# Substitutions in a nanobody designed against a DtxR-type protein

Target, the HTH dtxR-type domain-containing protein of Streptococcus agalactiae: MHRSFLEENYLEAIYILQQRNESVRSIDVAEYLSVAKSSVNSAVNKLLTQQYITFEDDKIIRMTAEGEKIAEFVYEKHLYLKKLLCKMGIDETEADEIACLLEHILKEDSFKKIKKFVQDKKII

Starting nanobody (VHH): QWQLVESGGGLVQAGGSLRLSCTASGFTVSSNVMGWYRQTAGNEREWVAFILTSGLTLYADSVKGRFTISRDNAKNTVYLQMNSLKPEDTAVYYCAAHPLVNGILLMYWGQGTPVTVSS

Predicted structure:
Amino acid sequence: MHRSFLEENYLEAIYILQQRNESVRSIDVAEYLSVAKSSVNSAVNKLLTQQYITFEDDKIIRMTAEGEKIAEFVYEKHLYLKKLLCKMGIDETEADEIACLLEHILKEDSFKKIKKFVQDKKII
Amino acid sequence: QWQLVESGGGLVQAGGSLRLSCTASGFTVSSNVMGWYRQTAGNEREWVAFILTSGLTLYADSVKGRFTISRDNAKNTVYLQMNSLKPEDTAVYYCAAHPLVNGILLMYWGQGTPVTVSS
Repeated sequence: MHRSFLEENYLEAIYILQQRNESVRSIDVAEYLSVAKSSVNSAVNKLLTQQYITFEDDKIIRMTAEGEKIAEFVYEKHLYLKKLLCKMGIDETEADEIACLLEHILKEDSFKKIKKFVQDKKII
Repeated sequence: QWQLVESGGGLVQAGGSLRLSCTASGFTVSSNVMGWYRQTAGNEREWVAFILTSGLTLYADSVKGRFTISRDNAKNTVYLQMNSLKPEDTAVYYCAAHPLVNGILLMYWGQGTPVTVSS
């Protein structure tokens, strides 16, 4: 099943929030992203239907194993690419923007090749 | 409310040119990543070009060298100049705004403007 950039962005946001907080609800996501709760509810319903998340008691969001795998990989790509671009002398804001765009496009094999090249040359 | 209005689409012969416009209200185009996407029937929207807050531009391989994204901050408008058009460029073109919030690029869409390139 193909997932959109928007779905991956919401999974990433939930993942980040869960590293900071024990209980994450739709309102926490809405505040984190500065978006309307209705937009979050729509995205969360899609993630639920795709079985990337479930709800616990009191509508606490939990990620499934598959959802967590997706979110962790997107977040890893974001952090690694941002760090690399900053090391190359790109301004932090621009590096963040580029990393956000690339994290959804790069396939696992391509990202591994980038990491191997960077590691072999001891760039970061 | 954030609004994006595309214009400039239409029918053009292969080899011709069109300029699409996207006028924003409720936010400043220069403060956000802005993009153009396109969609053919039965397919997902695919990115075409981005312009970053810094002014850096990025293009999909299929349009590189033929299309140019730009912005006019005084008019709060983003443009897509499309040259050397091919029938394969036939699609509905959408403007998008991508505010960056906590390391996440959000997505706001315009209504789309259809482009038809005849052979």

The target site was mostly helical. One side offered L6, N9, Y10, E12, A13, Y32, L33 and the loop residue V35; the other placed acidic E94, D96 and E97 beside nonpolar I98, C100 and L101.

All binding labels came from scoring interfaces in predicted structures, with nothing measured. Numbering is sequential along each chain, not an antibody scheme, and residues belong to the binder unless marked as the target's. Each mutant was made from and compared with the incumbent, the best design so far.

## V33T/F50Y/G103A

V33 in CDR1 rested against target E97, and F50 in CDR2 against target L101. G103 in CDR3 grazed target H78, D96 and C100. Predicted binding was greatly reduced, and the mutant could not be placed reliably. Position 103 may lack room for a side chain, but no substitution was isolated.

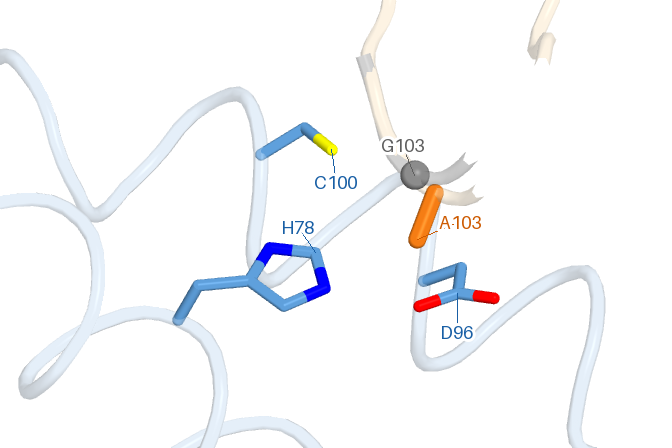
G103A with target H78, D96 and C100; close-ups show old side chains in gray, new ones in orange and target residues in blue. The close-ups each come from a single predicted structure, whose polar contacts are dashed; only those that persist from model to model count as bonds in the text.

## L100V/N102H

In CDR3, L100 contacted target D96, while N102 lay against target Y32 and hydrogen-bonded to its backbone. The mutant came out ahead in the prediction and became the incumbent. H102 kept both interactions, and V100 met target C100, plausibly a better partner for a nonpolar side chain. Framework E44 stopped packing against target H2.

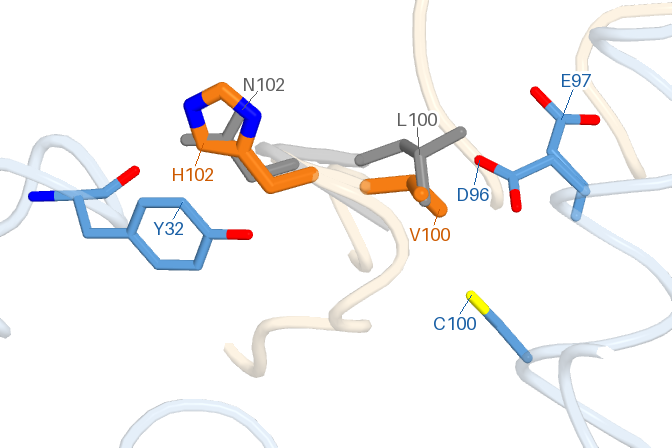
L100V/N102H with target Y32, D96, E97 and C100.

## L58V/I104Y

L58 in CDR2 only brushed target L101, whereas I104 in CDR3 sat among target N9, E12, A13 and L33. The pair was predicted to weaken binding sharply. No dependable binding geometry emerged, perhaps because tyrosine was too bulky for that pocket.

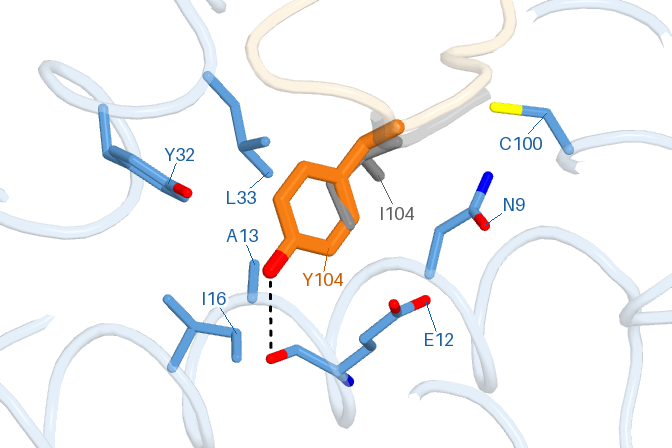
I104Y with target N9, E12, A13, I16, Y32, L33 and C100.

## T53H/H102V/L105Q

All three original residues made hydrogen bonds: T53 in CDR2 to target E97, H102 to target Y32, and the backbone of L105 in CDR3 to target N9. L105 also covered target C100 and L101. The mutant was expected to be a much weaker binder. Its placement was uncertain, and polar glutamine on a nonpolar patch was one possible cause.

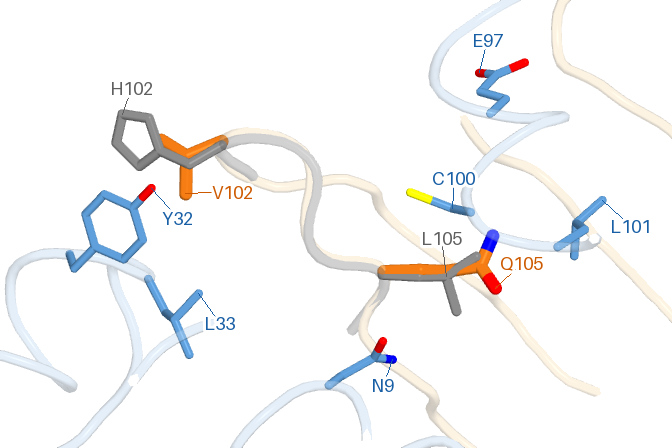
L105Q/H102V with target N9, Y32, L33, E97, C100 and L101.

## L56R/L105M/L106I

L56 in CDR2 skimmed target E94 and I98. In CDR3, L105 lay on target C100 and L101, and L106 on target L33 and V35. Predicted binding improved, and all three substitutions were carried forward. M105 and I106 preserved those contacts, while R56 formed a salt bridge with target E94, which L52 now touched too. The charge pairing was a likely contributor, though untested alone.

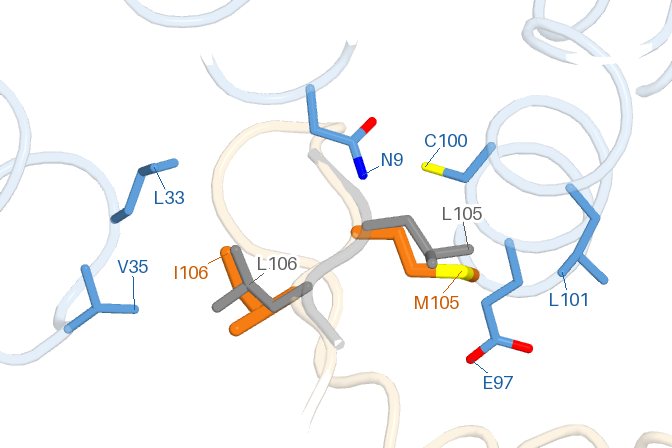
L105M/L106I with target N9, L33, V35, E97, C100 and L101.

## V100I

V100 touched target E97 and C100. With isoleucine, predicted binding was essentially unchanged, so valine stayed. I100 additionally reached target D96, and M105 exchanged contact with target C100 for target F5. The extra carbon appeared to be tolerated without benefit.

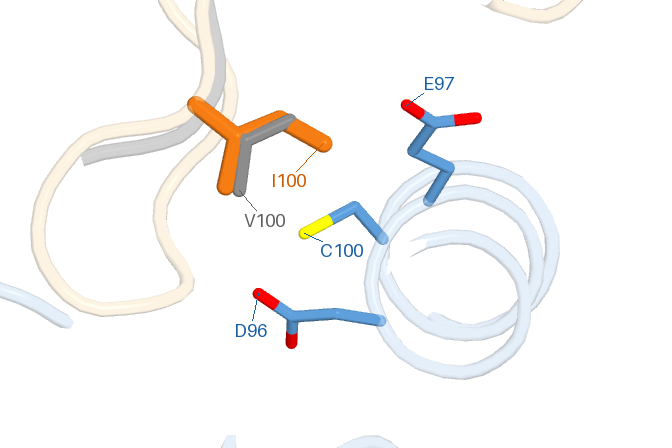
V100I with target D96, E97 and C100.

## V100N/H102W

V100 lay against target E97 and C100, and H102 bonded to the backbone of target Y32. The mutant fell far behind in the prediction, with no trustworthy model of the complex. Lost nonpolar packing at 100, excess bulk at 102, or both could have been responsible.

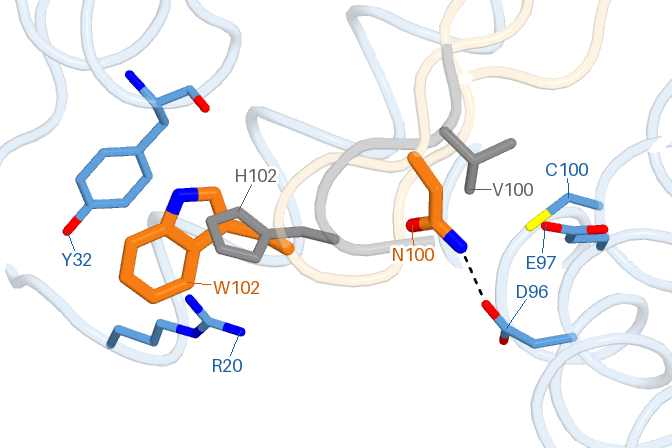
V100N/H102W with target R20, Y32, D96, E97 and C100.

## H102E/M105T/Y108M

H102 engaged target Y32, M105 engaged target N9, C100 and L101, and Y108 in CDR3 grazed target S34 and V35. Together, the substitutions were predicted to weaken binding greatly. E102 scarcely reached target R20 and Y32, while T105 lay on target C100 and H104. Despite new packing elsewhere, the hydrogen bonds from 102, 105, S54 and the T53 backbone disappeared, suggesting that the whole interface had shifted.

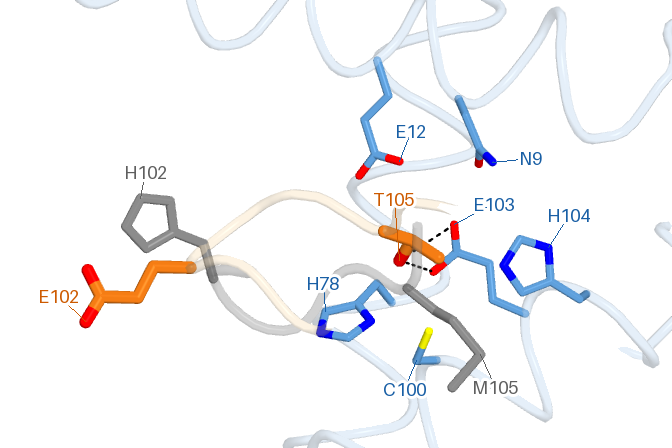
M105T/H102E with target N9, E12, H78, C100, E103 and H104, the old binder overlaid on the new pose.

## F50S

The F50 ring rested on target L101. Predicted binding was reduced by this single substitution. Serine hardly reached that leucine, so lost hydrophobic contact was the likely cost. Elsewhere, E44 gained a hydrogen bond to target H2, and M107 lost contact with target L6.

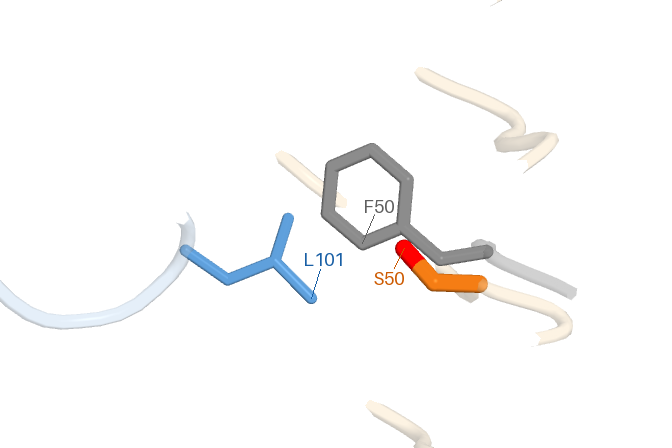
F50S with target L101.

## H98L

H98 in CDR3 had no consistent contact with the target. Leucine was predicted to strengthen binding and was retained. It made no consistent contact either, and M107 lost its packing against target L6, so the contacts did not explain the gain.

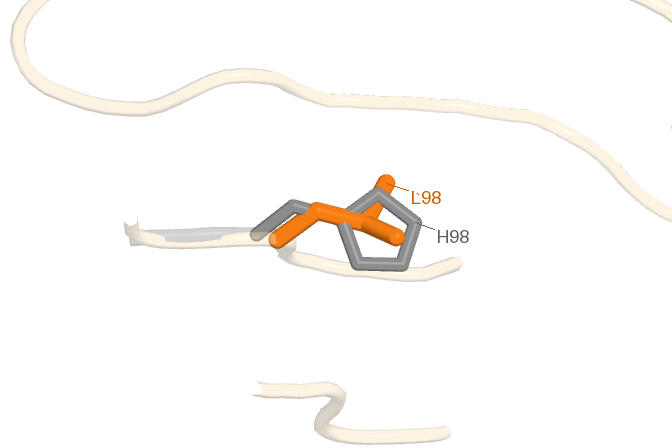
H98L, with no target residue near enough to draw.

## S54V/I104L

S54 in CDR2 hydrogen-bonded to target E94, and I104 nestled among target N9, E12, A13 and L33. The mutant came out behind in the prediction. V54 touched target E94 without the bond, while L104 left target N9 and reached target I16 and Y32. Either the missing hydroxyl or the altered branching could have mattered.

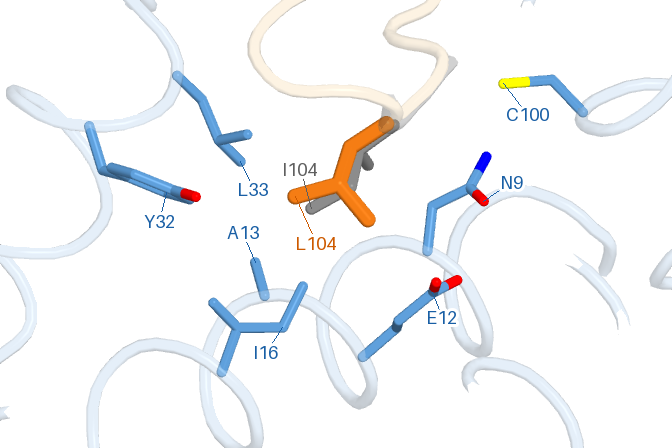
I104L with target N9, E12, A13, I16, Y32, L33 and C100.

## G103K/I104K

G103 lightly touched target E12, H78, D96 and C100, beside the pocket holding I104. Predicted binding dropped steeply, and no reliable pose was found. Although acidic residues lay nearby, two long, charged side chains were probably hard to accommodate here.

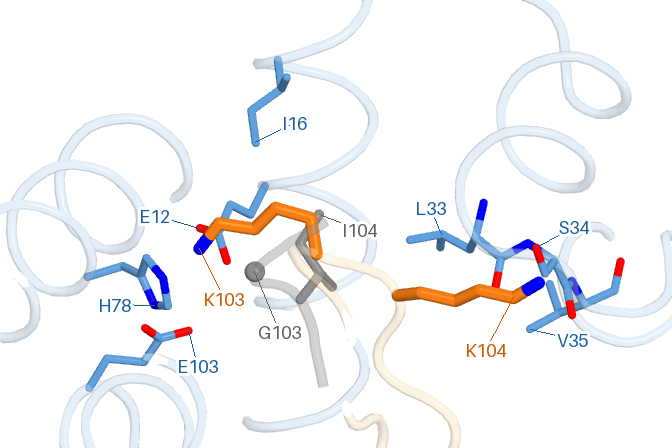
I104K/G103K overlaid on the earlier design's pose, with target E12, I16, L33, S34, V35, H78 and E103.

## V101I/Y108P

V101 in CDR3 contacted target L33, and Y108 brushed target S34 and V35. A much weaker binder was expected from this pair. I101 still met target L33, and P108 had no regular partner. These small contact changes did not explain the loss; proline may have distorted the base of the loop.

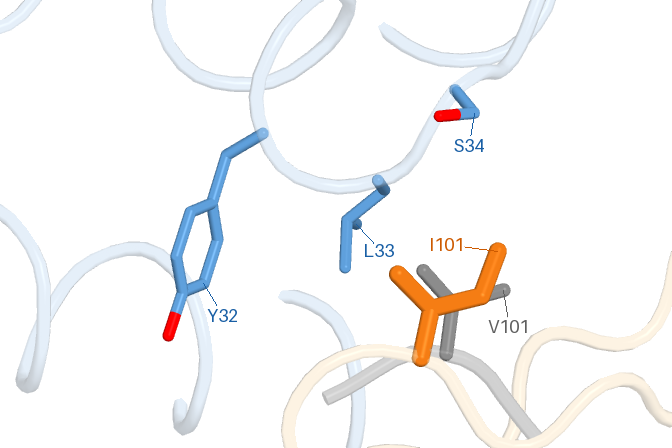
V101I with target Y32, L33 and S34.

## S54K/V100H

S54 bonded to target E94, and V100 sat against target E97 and C100. The substitutions were predicted to weaken binding. K54 touched target T93 and formed a salt bridge with target D91, while H100 hydrogen-bonded to target D96. These polar gains apparently did not repay the lost interactions with target E94 and C100.

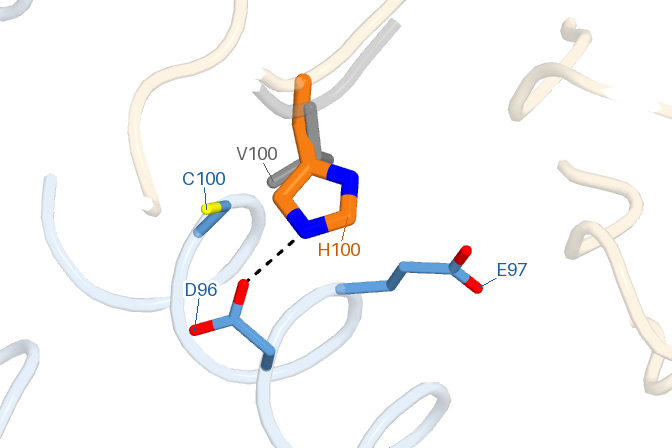
V100H with target D96, E97 and C100.

## S31R/T57K/M107P

S31 in CDR1 and T57 in CDR2 lacked stable target contacts, while M107 in CDR3 lay on target F5. This mutant was expected to be a stronger binder and became the incumbent. R31 and K57 also lacked stable contacts, and P107 only grazed target L6, but I106 gained packing against that leucine. A stiffer loop or added positive charge facing an acidic site might have helped.

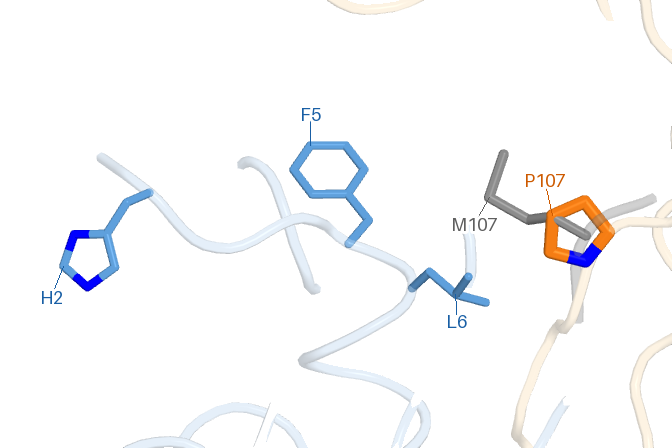
M107P with target H2, F5 and L6.

## R56L/V100K/H102N

R56 paired with target E94, V100 touched target E97 and C100, and H102 bonded to target Y32. Predicted binding was reduced. N102 kept the bond and K100 formed a salt bridge with target D96, but L56 lay on target I98 instead of E94. The new salt bridge may have been worth less than the one lost.

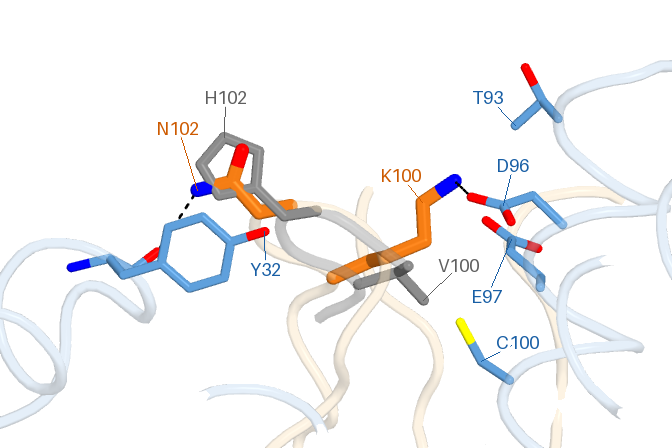
V100K/H102N with target Y32, T93, D96, E97 and C100.

## I106R/P107F

I106 packed among target L6, Y10, L33 and V35, with P107 at the edge of target L6. The mutant came out far behind in the prediction. F107 reached target F5, but R106 retained only target V35, suggesting that a charged side chain suited this hydrophobic patch poorly.

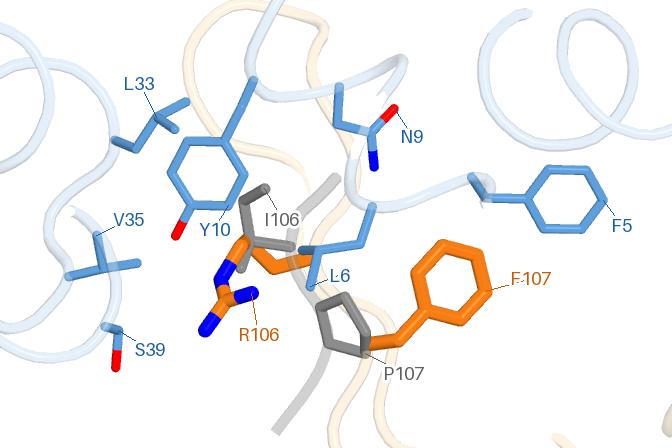
I106R/P107F with target F5, L6, N9, Y10, L33, V35 and S39.

## F50N/T53K

F50 contacted target L101, and T53 hydrogen-bonded to target E97 through both backbone and side chain. Predicted binding stayed about the same, and the incumbent was kept. N50 still packed against target L101, while K53 replaced the hydrogen bonds with a salt bridge to target E97. Asparagine may have preserved enough contact where serine had not, or lysine may have offset a loss.

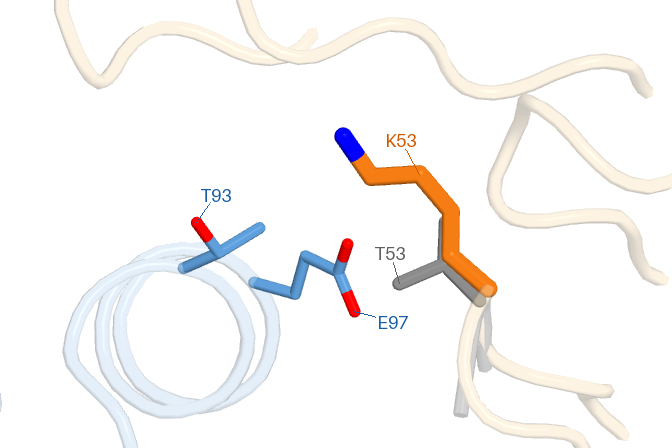
T53K with target T93 and E97.

## The resulting design and the target's preferences

The best design carried S31R/L56R/T57K/H98L/L100V/N102H/L105M/L106I/M107P. Its interface was modelled with confidence, and it was expected to be a much stronger binder than the starting nanobody.

Final sequence: QWQLVESGGGLVQAGGSLRLSCTASGFTVSRNVMGWYRQTAGNEREWVAFILTSGRKLYADSVKGRFTISRDNAKNTVYLQMNSLKPEDTAVYYCAALPVVHGIMIPYWGQGTPVTVSS

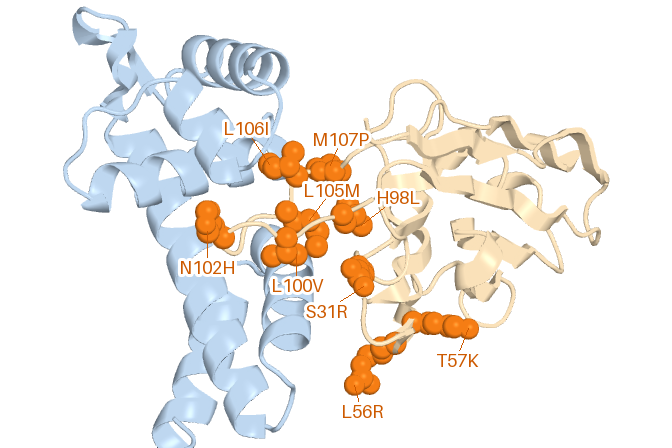
The final complex, with the target pale blue, the binder pale orange and side chains that differ from the start as orange spheres.

The predictions favored a largely nonpolar CDR3: valine or isoleucine at 100 against target C100, V101 on target L33, and I104 in the pocket around target A13. Leucine or methionine at 105 suited target C100 and L101, as leucine or isoleucine at 106 suited target L33 and V35. At 102, histidine or asparagine supplied a hydrogen bond to the backbone of target Y32.

In CDR2, the predictions favored polar or positive partners for the acidic helix: S54 and R56 for target E94, and threonine or possibly lysine at 53 for target E97. Packing came from L52 on target I98 and a side chain at 50 large enough to reach target L101. Leucine at 98 was preferred to histidine without steady contact of its own.

Serine at 50 was disfavored by itself. The other warnings came from combined substitutions and were less certain: replacing G103, bulk at 102 or 104, proline at 108, and polar or charged side chains at 100 and 104 to 106. New salt bridges did not improve predicted binding in mutants that also gave up established polar contacts.